Biochemist: How does a small helical protein grip a surface crowded with arginines, where charged groups sit right beside greasy side chains and exposed backbone? That is the problem posed by this site on the RTX toxin-activating lysine-acyltransferase from Candidatus Rhodobacter lobularis.

The target sequence, possibly one domain of the protein: MSFLYLRSGRHQNEPLKQIRRLIQPPVDLGFYKILELDGVPRAAVLWAFLNPETEHDLVHHGRILPKSWLSGDRMWIVEIIAPYNQQLGATAMNWLRRAVPEDVKRVRYMRTTPGRQNRIVEVSRGPGAIRGAKVISPADL

The starting minibinder, 73 residues long: HNYINYKKMSKKERKKALKKNKKDLKKNEKQVKKYEKKYKKDPSDEVEDILDAYKNFRIMYQNDIKELEDLLQ

Modelled complex:
């Protein structure tokens, strides 16, 4: 499984059965949110809580085994599906700030762009606030 | 459920939240300016990714400020 699908258009041509298999583990855990604009669904966020071994597998092999979406305490935004939303990053950060429990101090996501190496961004949080961002090398994970 | 819901706050709580969001936006603008300067000197992926993150935080704070101002009218 590839996490290069952060852009919305790729999934539109896949059979619905294959898409359900990709998203079923986080849906079963309730680790998803439909993000709306003006009452219309515009995006979906999938997340996970990983141990170091599963984090390594995600970073280096692009895969989370179905049973490993809740394997530890390292929160990752794994997938954002947004076929029509041009302000995806701000929408996700608004959701993160408002809806994720404050004791989750760090959240990671991968930036994937065709023709570029994957990059990991870690967002730091405090009570009611986003404190900052840094880039993490895949080699360190 | 949301841990921040401005519609469920009192007027006093909304005013306090507005002041905090404005303060946090101001701090964030300093970071945006810092990384814009860094990006001009070093347009690397790392600097771009950090700058992009702070620009997203800017929009996030601006949206919350607008919502709070609307609620306080």
């Amino acid at each position: 499984m590839s996490f290069l699908y952060l852009r919305s258009g790729r999934h539109q041509n896949e059979p619905l059965k294959q898409i359900r298999r990709l998203i079923q583990p986080p849906v079963d855990l309730g680790f998803y949110k439909i993000l709306e604009l003006d009452g219309v669904p515009r995006a979906a966020v999938l997340w996970a809580f990983l141990n170091p071994e599963t984090e390594h597998d995600l970073v280096h092999h692009g895969r989370i085994l179905p049973k490993s979406w809740l394997s530890g305490d390292r929160m990752w935004i794994v997938e954002i599906i947004a076929p029509y939303n041009q302000q995806l990053g701000a929408t996700a950060m608004n959701w993160l700030r408002r809806a994720v429990p404050e004791d989750v101090k760090r959240v990671r996501y991968m930036r994937t762009t065709p023709g570029r190496q994957n990059r990991i961004v870690e967002v730091s949080r405090g009570p009611g606030a986003i404190r900052g961002a840094k880039v993490i090398s895949p080699a360190d994970l | 459920h949301n841990y921040i819901n401005y519609k469920k706050m009192s007027k006093k709580e909304r005013k306090k939240a507005l002041k905090k969001n404005k303060k946090d936006l101001k701090k964030n603008e300093k970071q945006v300016k810092k990384y814009e300067k860094k990006y001009k000197k070093d347009p690397s992926d790392e600097v771009e990714d950090i700058l992009d993150a702070y620009k997203n935080f800017r929009i996030m704070y601006q949206n919350d400020i607008k919502e709070l101002e609307d609620l306080l009218q």

Structural biologist: Every structure and every change in binding here is computed, and none is measured. The binder's second helix lies across a target helix and the neighbouring strands, while its N-terminal loop rests by target R98. Each step mutates the best binder so far, the incumbent, and is compared with it.

Biochemist: Does V47A make the binder bind better?

Structural biologist: Yes, predicted binding goes up. Neither valine nor alanine at this second-helix position keeps contact with the target, so the interface doesn't explain the gain. Alanine's greater helix propensity may help. V47A is carried forward.

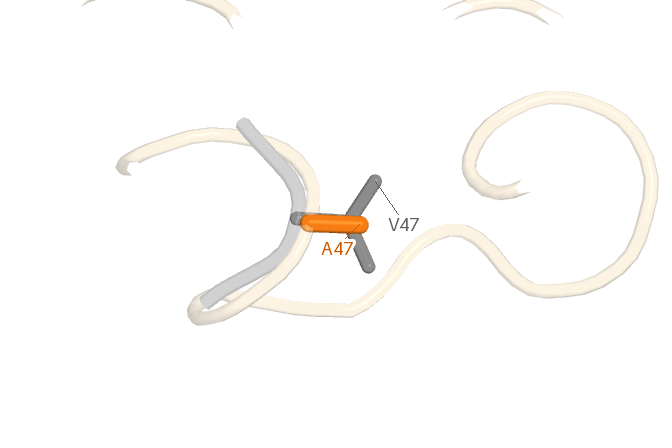
V47A, with no target residue near enough to draw; close-ups show old side chains in gray, new ones in orange and target residues in blue. These views use one predicted model apiece and draw its polar contacts as dashes; a bond that most other predictions lack is treated as absent in the text.

Biochemist: What's the binding outcome of Y54L with M60Q?

Structural biologist: A large predicted reduction. In the second helix, Y54 rests on target G132, whereas leucine only grazes A133. M60 nestles among target M93, N94, R97 and I130; glutamine hydrogen-bonds to the backbone of M93 and R97 but leaves I130. The binder shifts, and its loop loses the backbone bonds to target R98. New polar bonds apparently don't repay the lost packing. The incumbent stays.

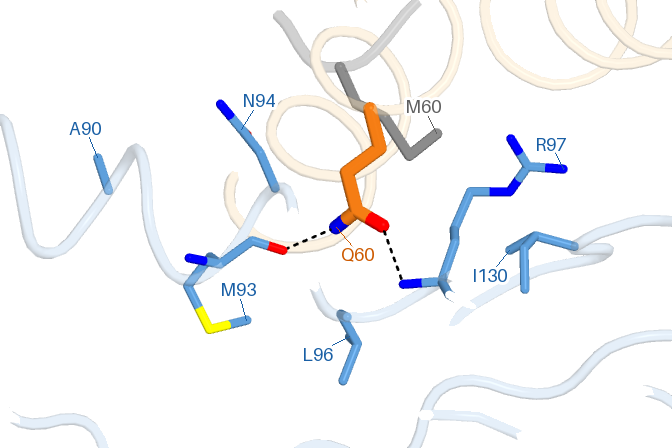
M60Q beside target M93, N94, L96, R97 and I130.

Biochemist: Predict the consequence of F57M, M60A and D64N for target engagement.

Structural biologist: Probably far weaker engagement, so they are dropped. The variant can't be placed reliably, which leaves its contacts unknown. In the incumbent, F57 covers target M93, V123, I130, G132 and A133, M60 sits alongside, and D64 pairs with target R97 and R98. Losing a ring, bulk and a charge together may simply be too much.

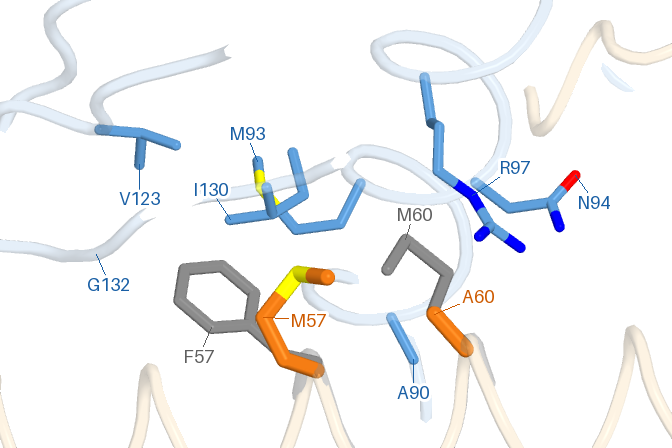
F57M and M60A laid onto the incumbent's pose, near target M93, R97, V123 and I130.

Biochemist: How would you characterise the impact of Y3E, N56D and D64T on the bound state?

Structural biologist: It is predicted to be stabilised, and all three are carried forward. In the loop, E3 keeps only target A99, giving up the tyrosine's contacts with R98, V100 and P101. D56 keeps target G89 but leaves A90. T64 trades salt bridges for a hydrogen bond and packing with target R97, and binder N63 gains a bond to target Q87. Extra negative charge may suit this basic surface, but no single mutation can take the credit.

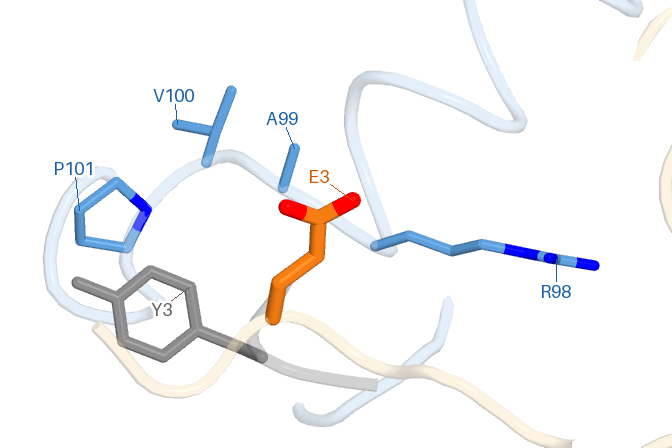
Y3E beside target R98, A99, V100 and P101.

Biochemist: Do K27R and N28I improve binding?

Structural biologist: Yes, predicted binding rises, and both join the incumbent. In the first helix, K27 sits near the like charge of target R131. Arginine is positive too, but it lies against R131 and hydrogen-bonds to the backbone of I130 and R131. I28 brushes those same residues, where asparagine has no lasting contact. The backbone bonds are a plausible cause, though the mutations aren't separated.

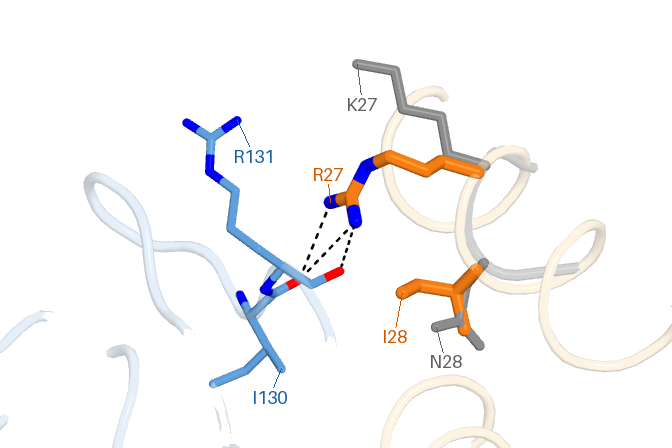
K27R and N28I beside target I130 and R131.

Biochemist: What comes of D24E, N63Y and E67V?

Structural biologist: A large drop in predicted binding. E24, in the first helix, remains peripheral. In the second, Y63 exchanges the hydrogen bond to target Q87 for packing against A90, and V67 abandons the salt bridge to target R98. Binder I4 also loses its backbone bond to R98. Stripping partners from that arginine may be the cost. None is kept.

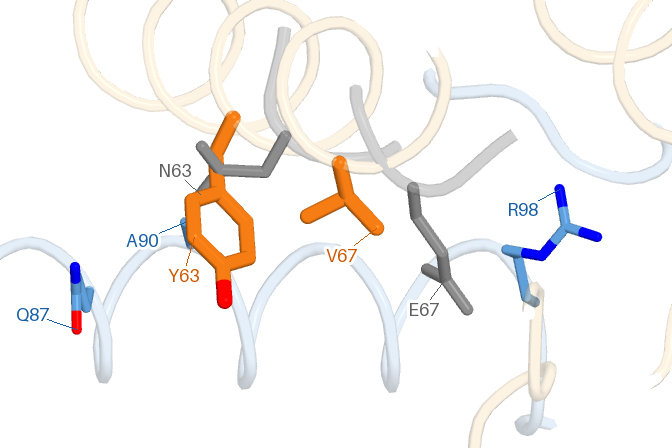
N63Y and E67V near target Q87, A90 and R98.

Biochemist: What would you predict for H1Q?

Structural biologist: Probably no change in engagement. Neither side chain holds on to the target from the tip of the loop, although binder E3 gains contact with target R98. H1 stays.

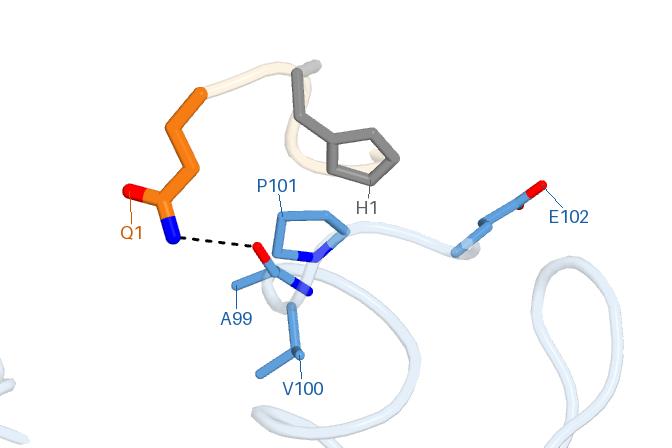
H1Q near target A99, V100, P101 and E102.

Biochemist: How do K20E and I59T affect the bound state?

Structural biologist: It is essentially unaltered in the prediction. K20, in the first helix, only skims target P127 and A129, and glutamate loses that touch. In the second helix, threonine sits against target Q87 and A90 as isoleucine does, so this edge seems to accept a smaller, polar group. The incumbent stands.

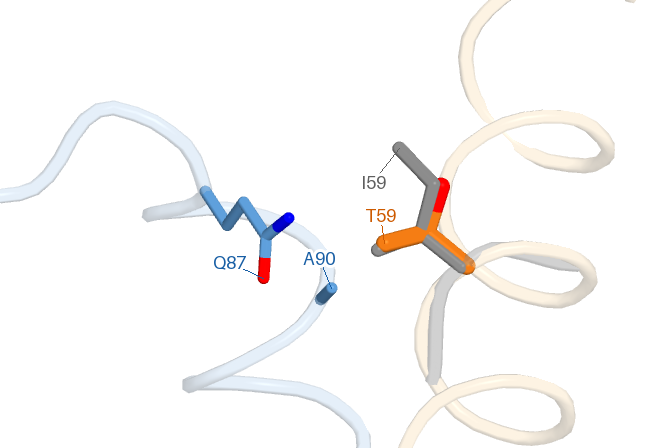
I59T beside target Q87 and A90.

Biochemist: Do E46D, M60F and Y61N make it bind better?

Structural biologist: No, it is predicted to bind far worse, with no trustworthy placement from which to read contacts. In the incumbent's second helix, E46 leans on target V135, M60 fits between the target helix and I130, and Y61 hydrogen-bonds to that isoleucine's backbone. A rigid ring may not fit where methionine does, and asparagine may fall short of I130. All are discarded.

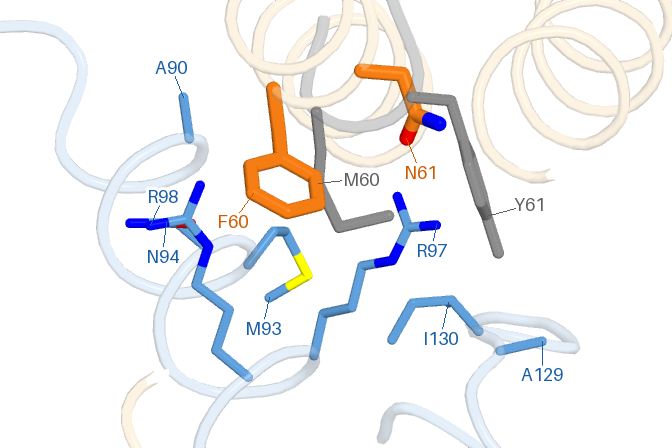
M60F and Y61N near target M93, N94, R97 and I130.

Biochemist: What's the outcome of H1V?

Structural biologist: No meaningful shift in predicted binding, so it isn't adopted. Valine, like histidine and glutamine, finds no lasting partner, suggesting that this terminal side chain matters little.

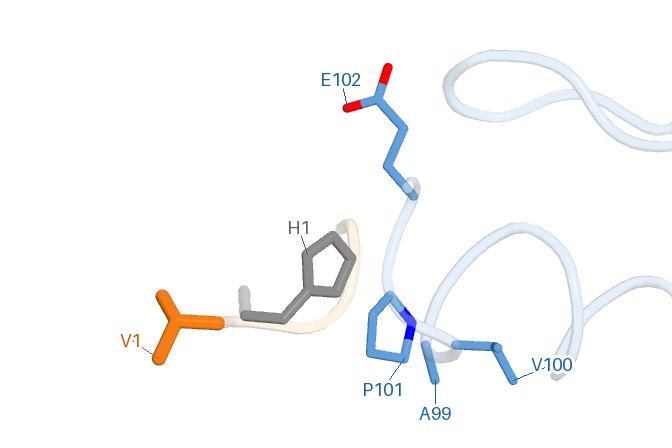
H1V near target A99, V100, P101 and E102.

Biochemist: Predict the consequence of D49L, F57L and Y61H.

Structural biologist: Probably much weaker engagement, and the incumbent stays. In the second helix, L49 touches target R111, R119 and V135 but can't form the aspartate's salt bridges to those arginines. Binder D52 loses its bridge to R111 too. L57 retains only target M93 and I130, and H61 loses the bond to the I130 backbone. Charge pairing and packing erode together, so the blame can't be divided.

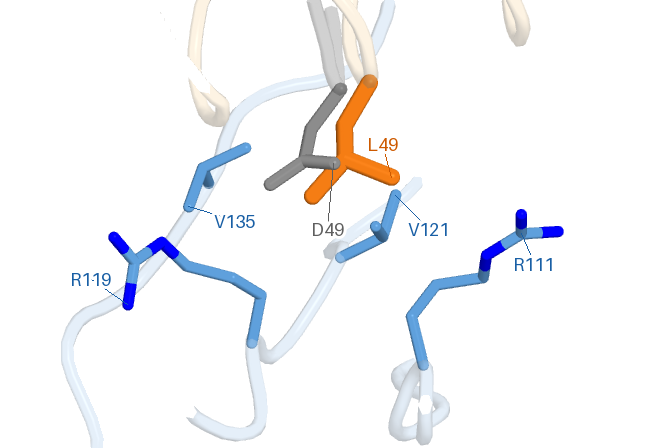
D49L beside target R111, R119, V121 and V135.

Biochemist: What does the reversion T64D do to the bound state?

Structural biologist: It is predicted to be about as stable, and T64 stays. Aspartate regains its hydrogen bond to target N94 and salt bridges to R97 and R98, while binder N63 loses target Q87. The two arrangements seem equivalent, hinting that the earlier gain owes more to Y3E or N56D.

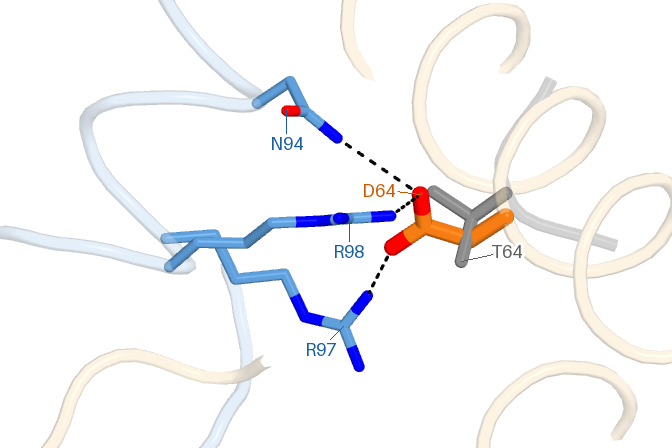
T64D beside target N94, R97 and R98.

Biochemist: Do H1N and T64E strengthen binding?

Structural biologist: No, predicted binding stays about the same. N1 makes no lasting contact, and E64 reaches target N94, R97 and R98 as aspartate does. Salt bridges here again appear no better than threonine's contact with R97. Neither is kept.

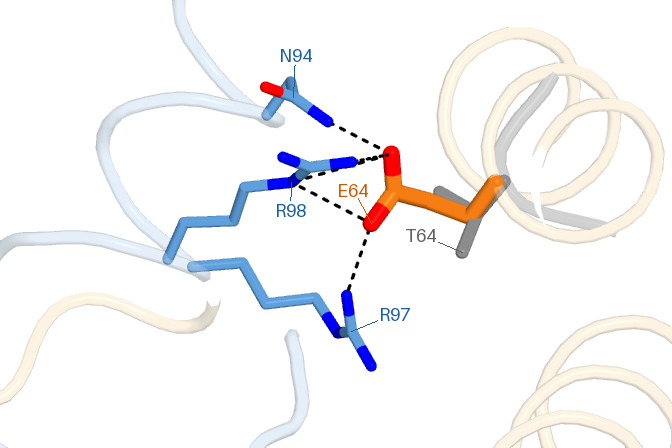
T64E beside target N94, R97 and R98.

Biochemist: What's the outcome of E3L, D24N and A53M?

Structural biologist: A large predicted reduction, so they are dropped. L3 still touches target A99 and N24 still grazes A129, but both shed a negative charge. In the second helix, A53 lightly meets target Y109, V121 and A133, and methionine presses against them. Meanwhile binder D49 and D52 lose packing with target R119 and R111, respectively. The added bulk may displace the helix, though lost charge could also contribute.

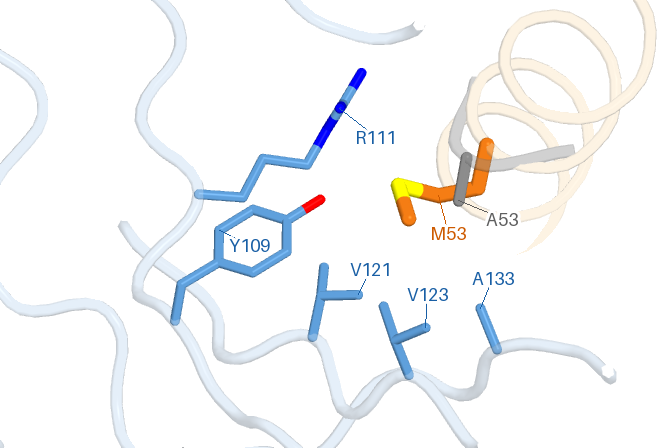
A53M among target Y109, R111, V121, V123 and A133.

Biochemist: What do you expect from E3K with K20R?

Structural biologist: Probably no change in engagement. K3 leaves target A99 and approaches the like charge of target K33, while R20 gains a hydrogen bond to the backbone of target P127. These may cancel, or both may matter little. The incumbent remains.

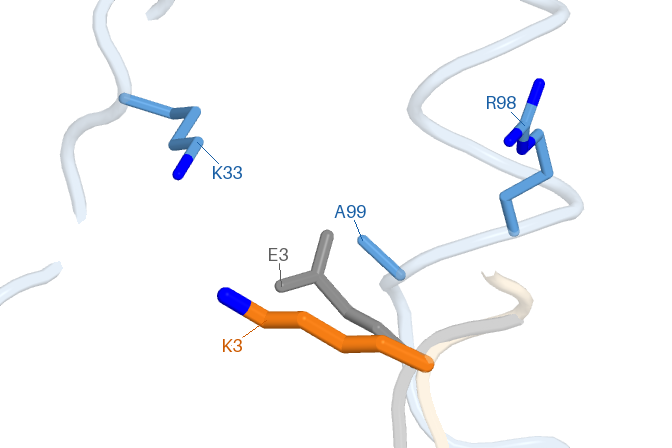
E3K near target K33, R98 and A99.

Biochemist: How do N2W, K20V and I50F affect the bound state?

Structural biologist: It is predicted to be destabilised, so none is kept. N2 only skims target R98, whereas tryptophan lies on V100 and P101. V20 loses touch with the target. In the second helix, F50 extends isoleucine's contact with target V135 to K134, but binder E46 loses V135 and D49 loses packing with target R111. The ring may crowd its acidic neighbours.

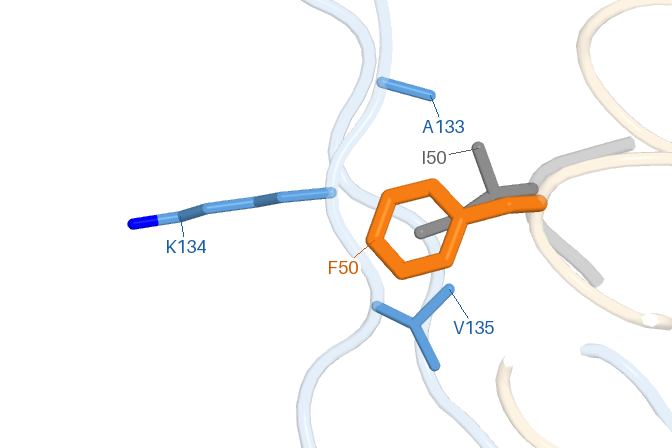
I50F beside target A133, K134 and V135.

Biochemist: Does N2K with I50V make it bind better?

Structural biologist: No, predicted binding is about level. K2 skims target R98 as asparagine does. The shorter V50 only brushes target A133, K134 and V135, so tight packing here seems dispensable. The incumbent is unchanged.

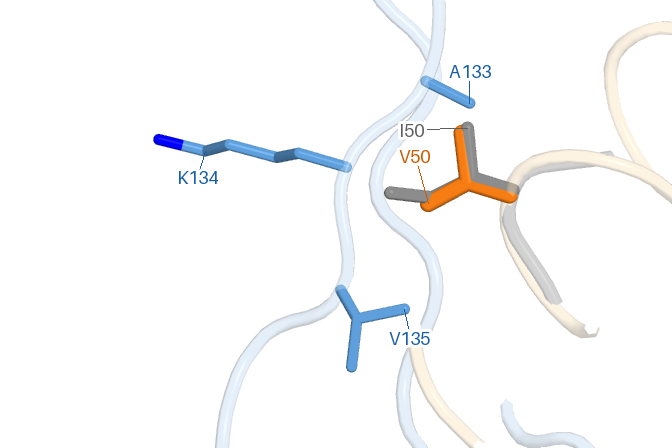
I50V beside target A133, K134 and V135.

Biochemist: What's the binding outcome of F57Y?

Structural biologist: No meaningful shift is predicted. Tyrosine loses target V123 but still covers M93, I130, G132 and A133. Set beside the methionine and leucine variants, this suggests the aromatic ring is what counts, though those carry other mutations. F57 stays.

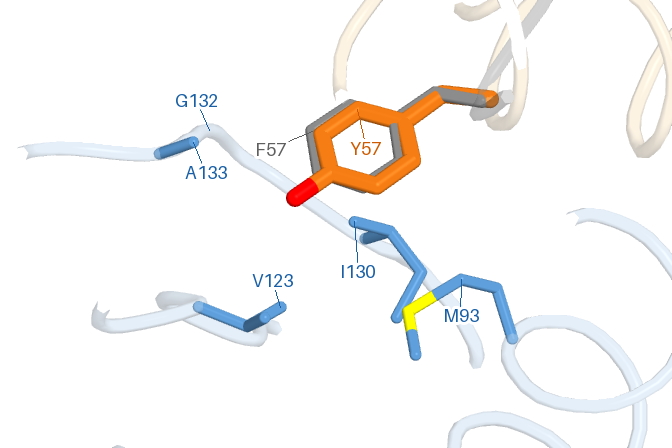
F57Y among target M93, V123, I130, G132 and A133.

Biochemist: Predict the consequence of R27Y with A53G.

Structural biologist: Probably weaker engagement, and both are discarded. Y27 merely grazes target R131, without arginine's backbone hydrogen bonds. G53 gives up alanine's light contact with the target strands and may loosen the helix. Either could be responsible.

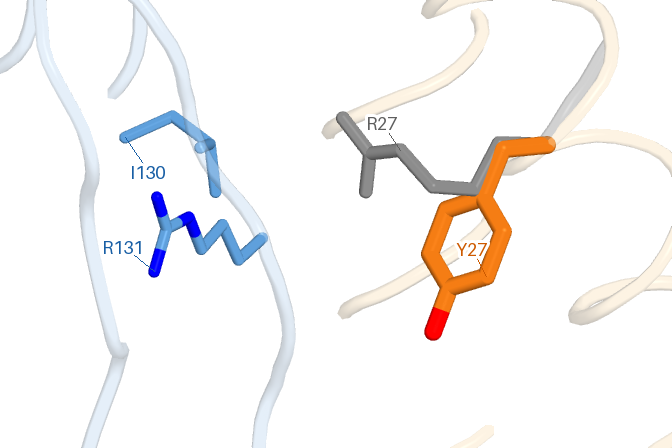
R27Y beside target I130 and R131.

Biochemist: Which design comes out best overall?

Structural biologist: The one carrying Y3E, K27R, N28I, V47A, N56D and D64T. Its interface is modelled with confidence, and it is predicted to bind far better than the starting design.

Its sequence: HNEINYKKMSKKERKKALKKNKKDLKRIEKQVKKYEKKYKKDPSDEAEDILDAYKDFRIMYQNTIKELEDLLQ

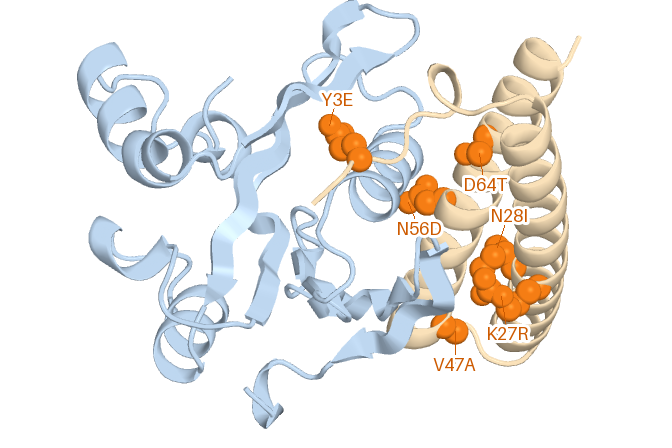
The final complex, with the target pale blue, the binder pale orange and side chains that differ from the start as orange spheres.

Biochemist: So what does this target want from a binder?

Structural biologist: The predictions favor a hydrophobic centre with polar anchors around it, though much of the evidence comes from combined mutations. The centre is an aromatic ring at binder position 57 and methionine at 60, against target M93 and I130, flanked by Y54 and a small alanine at 53. On one side, binder D45, E48, D49 and D52 pair with target R111, R116 and R119. On the other, binder E67 and the backbone of I4 hold target R98. Binder R27 and Y61 supply hydrogen bonds to the exposed backbone around target I130, and alanine is favored over valine at binder position 47.

There is latitude at binder positions 1, 20 and 59, and 64 accepts threonine or either acid. The predictions argue against losing the ring at 57, replacing M60, swapping the acids at 49 or 67 for hydrophobic residues, removing the backbone bonds from 27 and 61, or adding bulk at 50 and 53.